# Fitting a nanobody to a head-tail adaptor protein

This site on a head-tail adaptor protein poses a mixed chemical problem. Its strands and loops place greasy and aromatic side chains beside charged ones, so a binder has to cover nonpolar surface without leaving buried polar groups short of partners.

Target sequence: MINAEIGSMDKKIHILQYVDKEDEYGLTHQEKVDVIGHSIWARMEPFRGKEYYEQFKDKVQETIKVTIRYRKGLNTNMLIYYQGVLYEIQTISDVYMAHVKLEIMCRRLQRGAEDED

Starting nanobody: QVQLVESGGGSVQAGGSLRLSCAASGNTSSLDAMGWFRQGPGKEREGVASIMLRVGFVYYTDSVKGRFTISQDNAKNTIYLQMNSLKPEDTAMYFCAGATEPADDFIAPEGYTYWGRGTQVTVSS

Numbering runs sequentially along each chain, not by an antibody scheme. The structures were modelled rather than measured, so every effect on binding is a prediction. The nanobody began by gripping the target mainly with its CDR2 and CDR3 loops, and each step applied swaps to the running best.

## Step 1: F57→W and V58→Y

In CDR2, F57 rested against target H14, L16, D34 and Y81, while V58 touched target E31 and paired backbones with K32. Enlarging both made predicted binding far weaker. No reliable pose emerged, perhaps through crowding, though either swap could have been responsible.

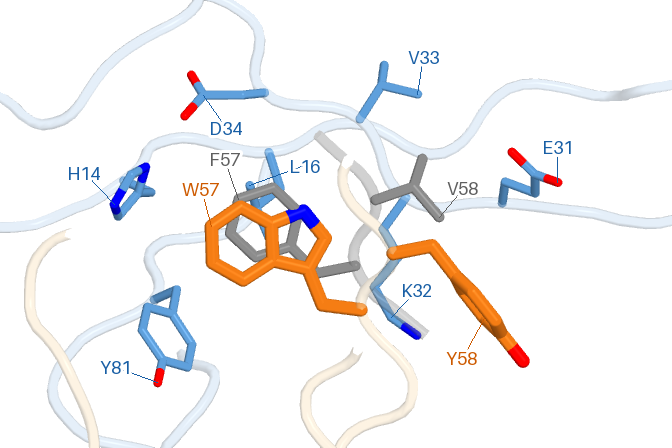
F57→W and V58→Y near target H14, L16, E31, K32 and Y81, with old side chains gray, new ones orange and target residues blue. Throughout, dashed lines are the polar contacts of just the one model drawn; the text follows the consensus of the predictions, so the two can differ.

## Step 2: D104→T and F106→P

In CDR3, D104 lay against target K12, and F106 against target H14 and Y81. Predicted binding grew stronger, and this became the running best. T104 kept the K12 contact and added a backbone hydrogen bond to H14, while P106 touched only H14. Proline may have steadied the loop, but the swaps' contributions could not be separated.

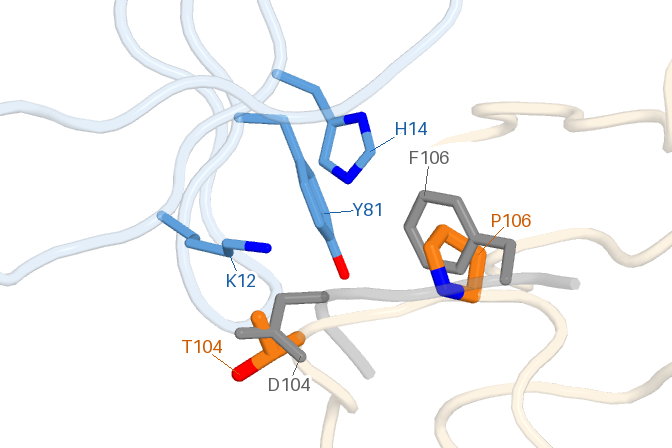
D104→T and F106→P beside target K12, H14 and Y81.

## Step 3: A103→I

A103 in CDR3 had no lasting contact with the target. Isoleucine gave stronger predicted binding and was kept. The new contact was a backbone hydrogen bond to target Y81, suggesting that the larger side chain helped by positioning the main chain.

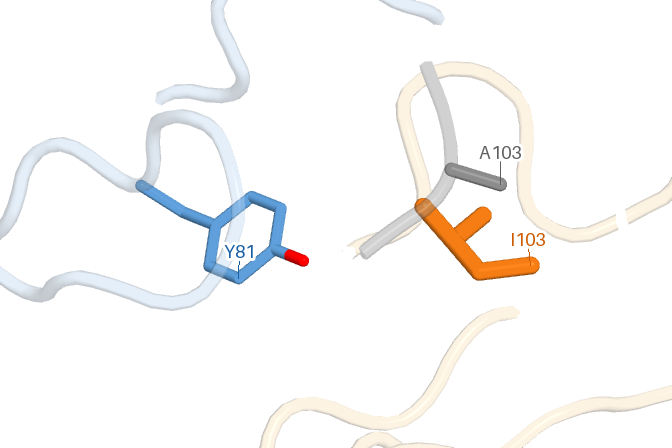
A103→I beside target Y81.

## Step 4: F57→W and I103→A

F57 sat against target H14, L16 and Y81, and I103 made the backbone bond to Y81. The variant was predicted to bind far more weakly and found no dependable pose. Alanine had been workable at 103 before, so suspicion fell on tryptophan, whose larger ring may not fit.

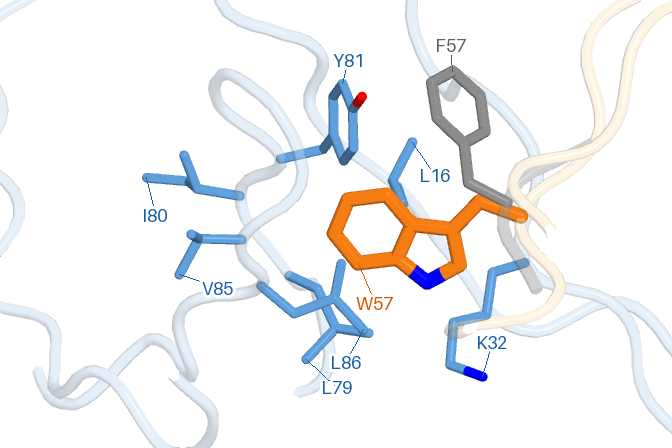
F57→W overlaid on the earlier pose, near target L16, K32, Y81 and L86.

## Step 5: F57→L, T104→I and P106→I

All three original residues met target H14: F57 and P106 by packing, T104 through a backbone bond. Predicted binding became far weaker, and the model could not place the nanobody with confidence. Leucine may have lacked the flat face this patch needs, but the CDR3 swaps clouded that inference.

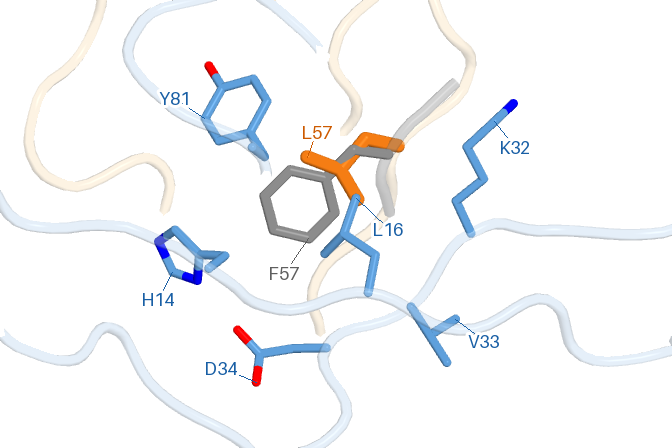
F57→L overlaid on the earlier pose, near target H14, L16, D34 and Y81.

## Step 6: V58→A and Y59→P

V58 paired backbones with target K32. Its CDR2 neighbour Y59 covered target H14, D34, G37 and H38 and hydrogen-bonded to the G37 backbone. The result was far weaker predicted binding, with no trustworthy pose. Proline removes both a ring and a backbone NH and could have distorted the adjacent pairing, although alanine may have contributed.

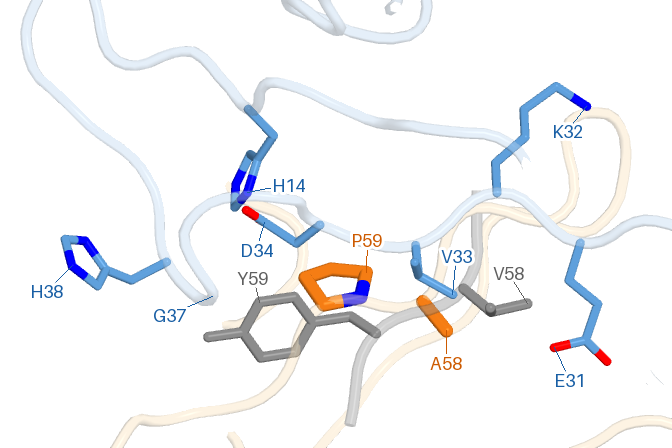
V58→A and Y59→P near target H14, E31, K32, D34, G37 and H38.

## Step 7: V55→D and T104→N

V55 in CDR2 nestled against target Y81 and L86 and made a backbone bond to K32, while T104 met target K12 and H14. Binding was predicted to be far weaker, and no convincing complex formed. Burying a carboxylate against nonpolar surface was a plausible cost, though asparagine was never tested alone.

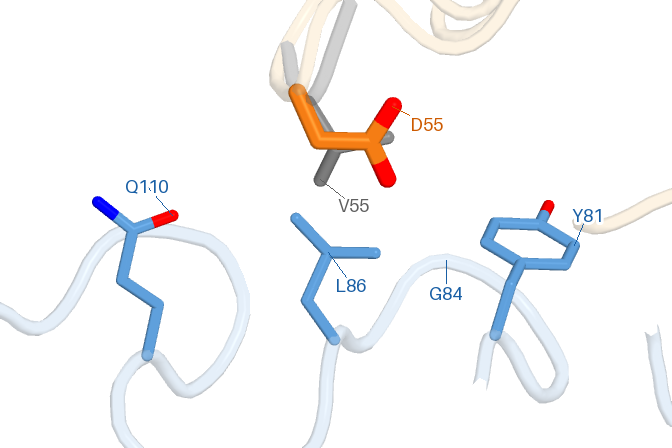
V55→D overlaid on the earlier pose, near target Y81, G84 and L86.

## Step 8: G56→Y and I103→L

G56 in CDR2 only grazed target K32, and I103 bonded through its backbone to target Y81. Predicted binding stayed about level, so neither swap was kept. Y56 paired backbones with K32, L103 preserved the Y81 bond, and binder P102 reached target G84. Those added contacts brought no evident gain.

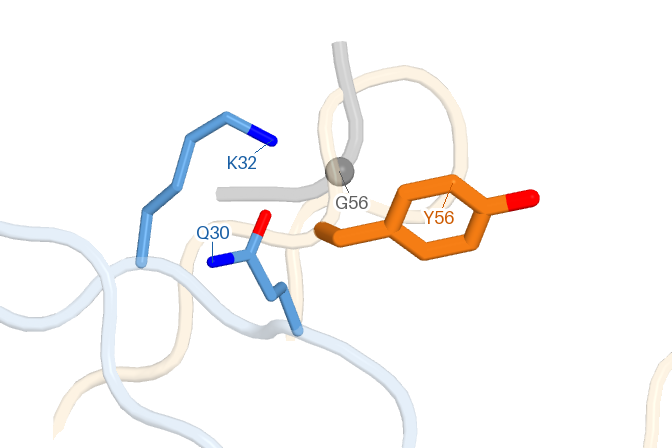
G56→Y beside target Q30 and K32.

## Step 9: Y59→L

Y59 spanned target H14, D34, G37 and H38, with its hydrogen bond to G37. Leucine left predicted binding weaker. It merely brushed H14, D34 and G37, and the bond disappeared. The shorter, nonpolar side chain probably could replace neither tyrosine's reach nor its hydroxyl.

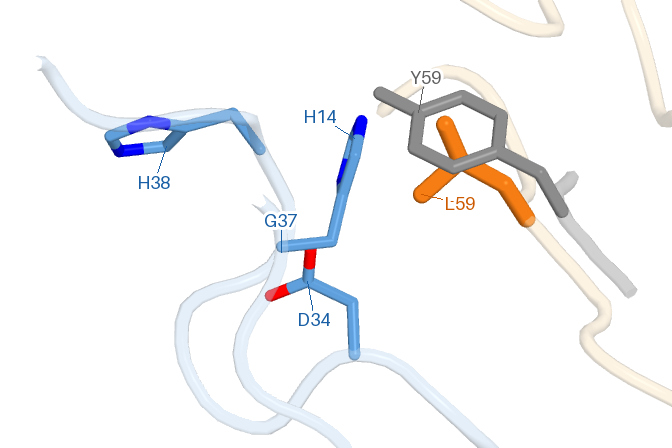
Y59→L beside target H14, D34, G37 and H38.

## Step 10: V55→I and G56→D

V55 leaned on target Y81 and L86, while G56 scarcely reached target K32. Stronger predicted binding made this pair the running best. I55 retained valine's contacts and D56 paired backbones with K32, although binder M52 lost its packing on Y81. Tyrosine had made the same pairing without a net gain, so that bond alone did not explain the improvement.

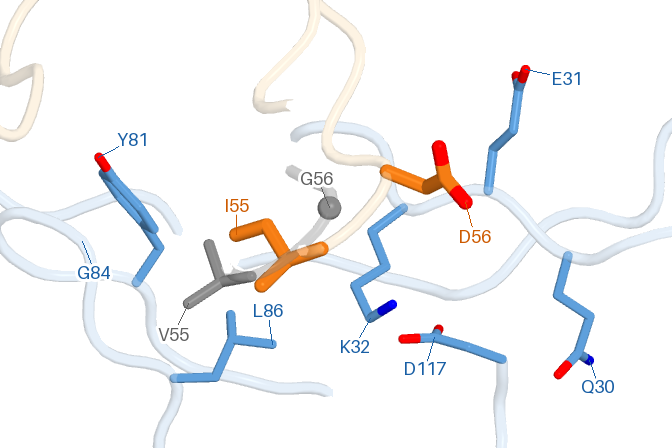
V55→I and G56→D near target E31, K32, Y81 and L86.

## Step 11: R54→Y, D56→E and I103→V

R54 in CDR2 had no steady partner, while D56 and I103 made backbone bonds to target K32 and Y81, respectively. Together the swaps gave weaker predicted binding. Both bonds survived, Y54 met target R111, and binder P102 reached target G84. However, binder Y59 lost hold of target D34 and G37, which may have outweighed the gains.

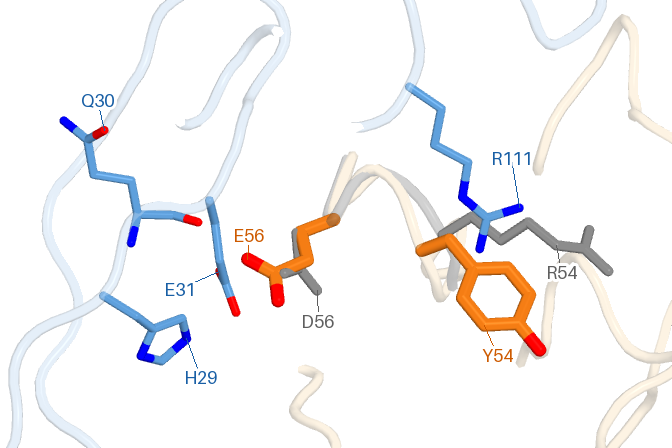
R54→Y and D56→E near target H29, Q30, E31 and R111.

## Step 12: M52→I and T113→G

M52 in CDR2 skimmed target Y81, and T113 in CDR3 had no regular target contact. Predicted binding hardly moved, and the running best stood. The new residues were just as peripheral, which probably explained the indifference.

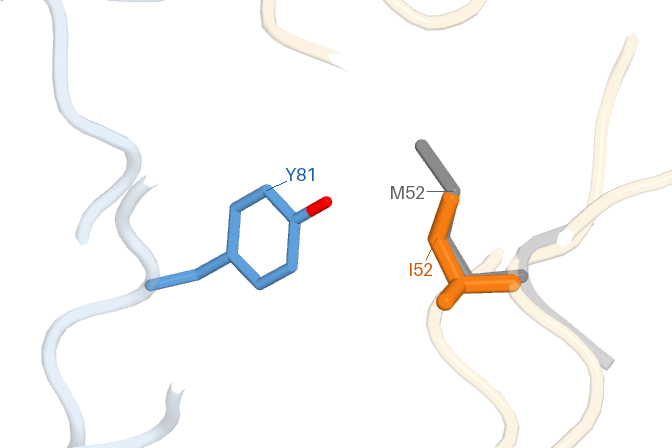
M52→I beside target Y81.

## Step 13: D56→S, D105→E and T113→G

D56 paired backbones with target K32, while D105 and T113 in CDR3 made no persistent target contact. Predicted binding was stronger, and all three swaps were carried forward. S56 kept the pairing and G113 stayed clear, but E105 formed a salt bridge with target K12 and a hydrogen bond to target S39. Glutamate's extra methylene plausibly supplied the reach, though no variant isolated its effect.

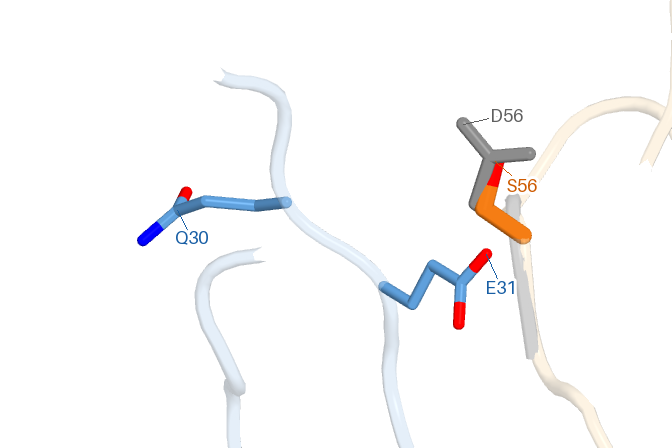
D56→S beside target Q30 and E31.

## Step 14: I103→L, T104→Y and P106→K

I103 bonded to target Y81, T104 met target K12 and H14, and P106 rested on H14. Rebuilding this stretch made predicted binding far weaker. Y104 hydrogen-bonded to target Q83 and K106 formed a salt bridge with target D34, yet L103 lost the Y81 bond and binder Y59 let go of D34 and G37. The new polar contacts apparently did not repay the disruption.

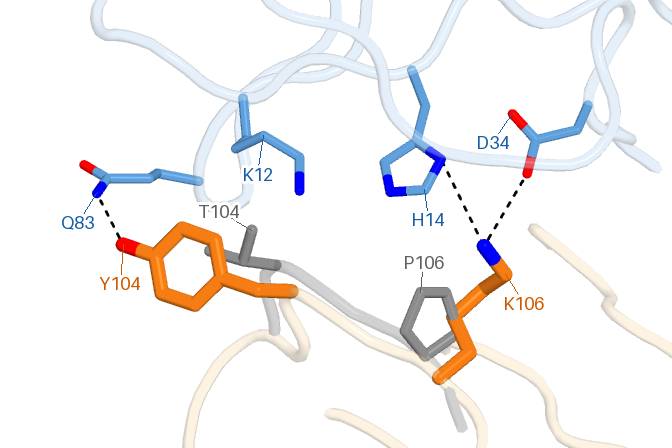
T104→Y and P106→K near target K12, H14, D34 and Q83.

## Step 15: S56→L, Y59→M and T104→I

S56 paired with target K32, Y59 covered target D34, G37 and H38, and T104 met target K12 and H14. Predicted binding was essentially unchanged, and the swaps were dropped. The backbone bonds at 56 and 104 persisted, M59 settled against H14, and I104 touched target Q83. This fresh packing may have offset the loss of tyrosine.

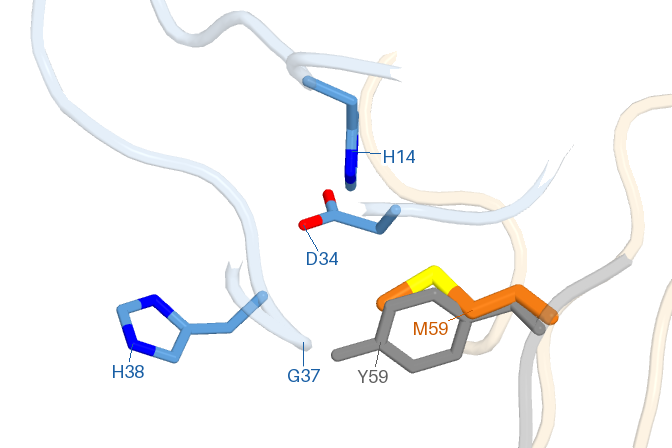
Y59→M near target H14, D34, G37 and H38.

## Step 16: I55→V and V58→Y

I55 lay against target Y81 and L86, and V58 against target E31. The variant matched the running best closely in predicted binding and did not replace it. Both positions kept their packing and their backbone bonds to target K32, and binder M52 regained Y81. Tyrosine evidently could fit at 58, pointing again to tryptophan as the problem in step 1.

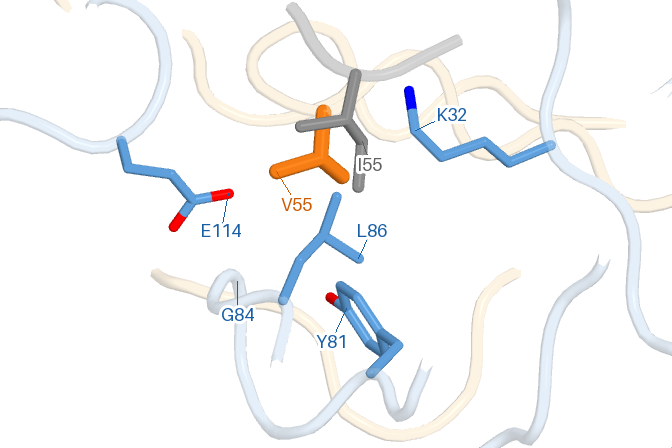
I55→V beside target K32, Y81 and L86.

## Step 17: I55→M and P106→V

I55 packed against target Y81 and L86, and P106 against target H14. Far weaker binding was predicted, and the pose shifted. M55 extended to target G84, while V106 left H14 to pair backbones with target G37. Binder V58 gained a pairing with target D34, but the bonds from binder S56 to K32 and Y59 to G37 vanished. Losing proline's constraint may have allowed the slip, though methionine could share the blame.

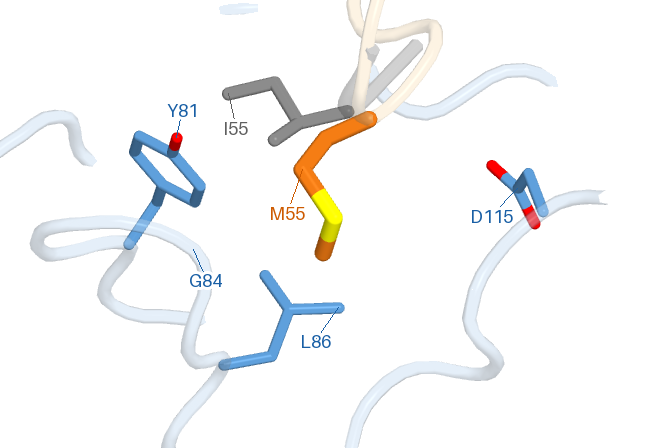
I55→M with the old binder overlaid on the new pose, near target Y81, G84 and L86.

## Step 18: I55→L

I55 covered target Y81 and L86, with a backbone bond to K32. Leucine made little difference to predicted binding and was not adopted. It preserved those contacts and added target G84, suggesting that this spot needed nonpolar bulk more than one exact shape.

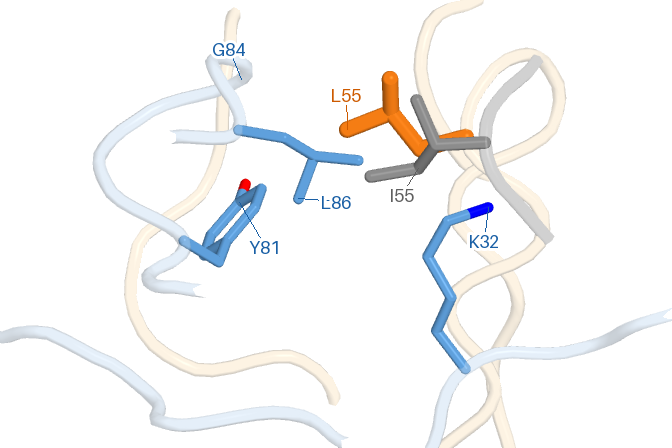
I55→L beside target K32, Y81, G84 and L86.

## The final design

The overall best came from step 13 and differed from the start by V55→I, G56→S, A103→I, D104→T, D105→E, F106→P and T113→G. Its predicted binding was far stronger than the starting design's, with a confidently modelled interface.

Final sequence: QVQLVESGGGSVQAGGSLRLSCAASGNTSSLDAMGWFRQGPGKEREGVASIMLRISFVYYTDSVKGRFTISQDNAKNTIYLQMNSLKPEDTAMYFCAGATEPITEPIAPEGYGYWGRGTQVTVSS

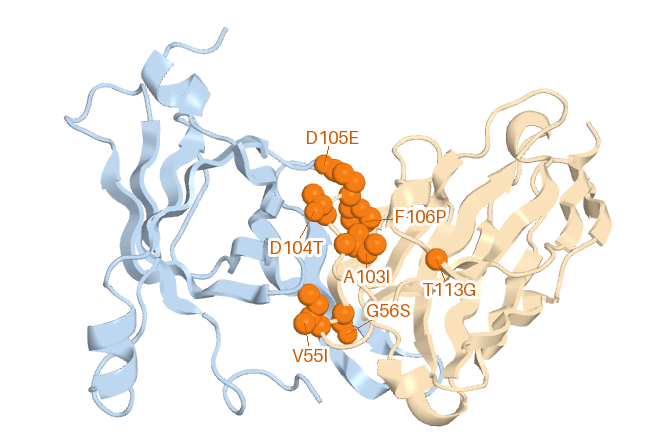
The final complex, with the target pale blue, the binder pale orange and side chains that differ from the start as orange spheres.

## What this target wants

In CDR2, the predictions favored backbone bonds from positions 55, 56 and 58 to target K32, with considerable side-chain freedom at 56. Position 55 suited a branched aliphatic residue against target Y81 and L86. Phenylalanine was favored at 57, against target H14, L16 and Y81, and tyrosine at 59 reached the target's G37 loop, although methionine was tolerated alongside other swaps.

In CDR3, they favored isoleucine at 103 with its backbone bond to target Y81, a residue at 104 that preserved the bond to target H14, glutamate at 105 reaching target K12 and S39, and proline at 106 against H14.

The predictions argued against leucine at 59 and, from combined swaps only, against charge at 55, replacing F57, proline at 59 and removing P106. They also gave little reward to new contacts that came at the cost of the existing hydrogen bonds.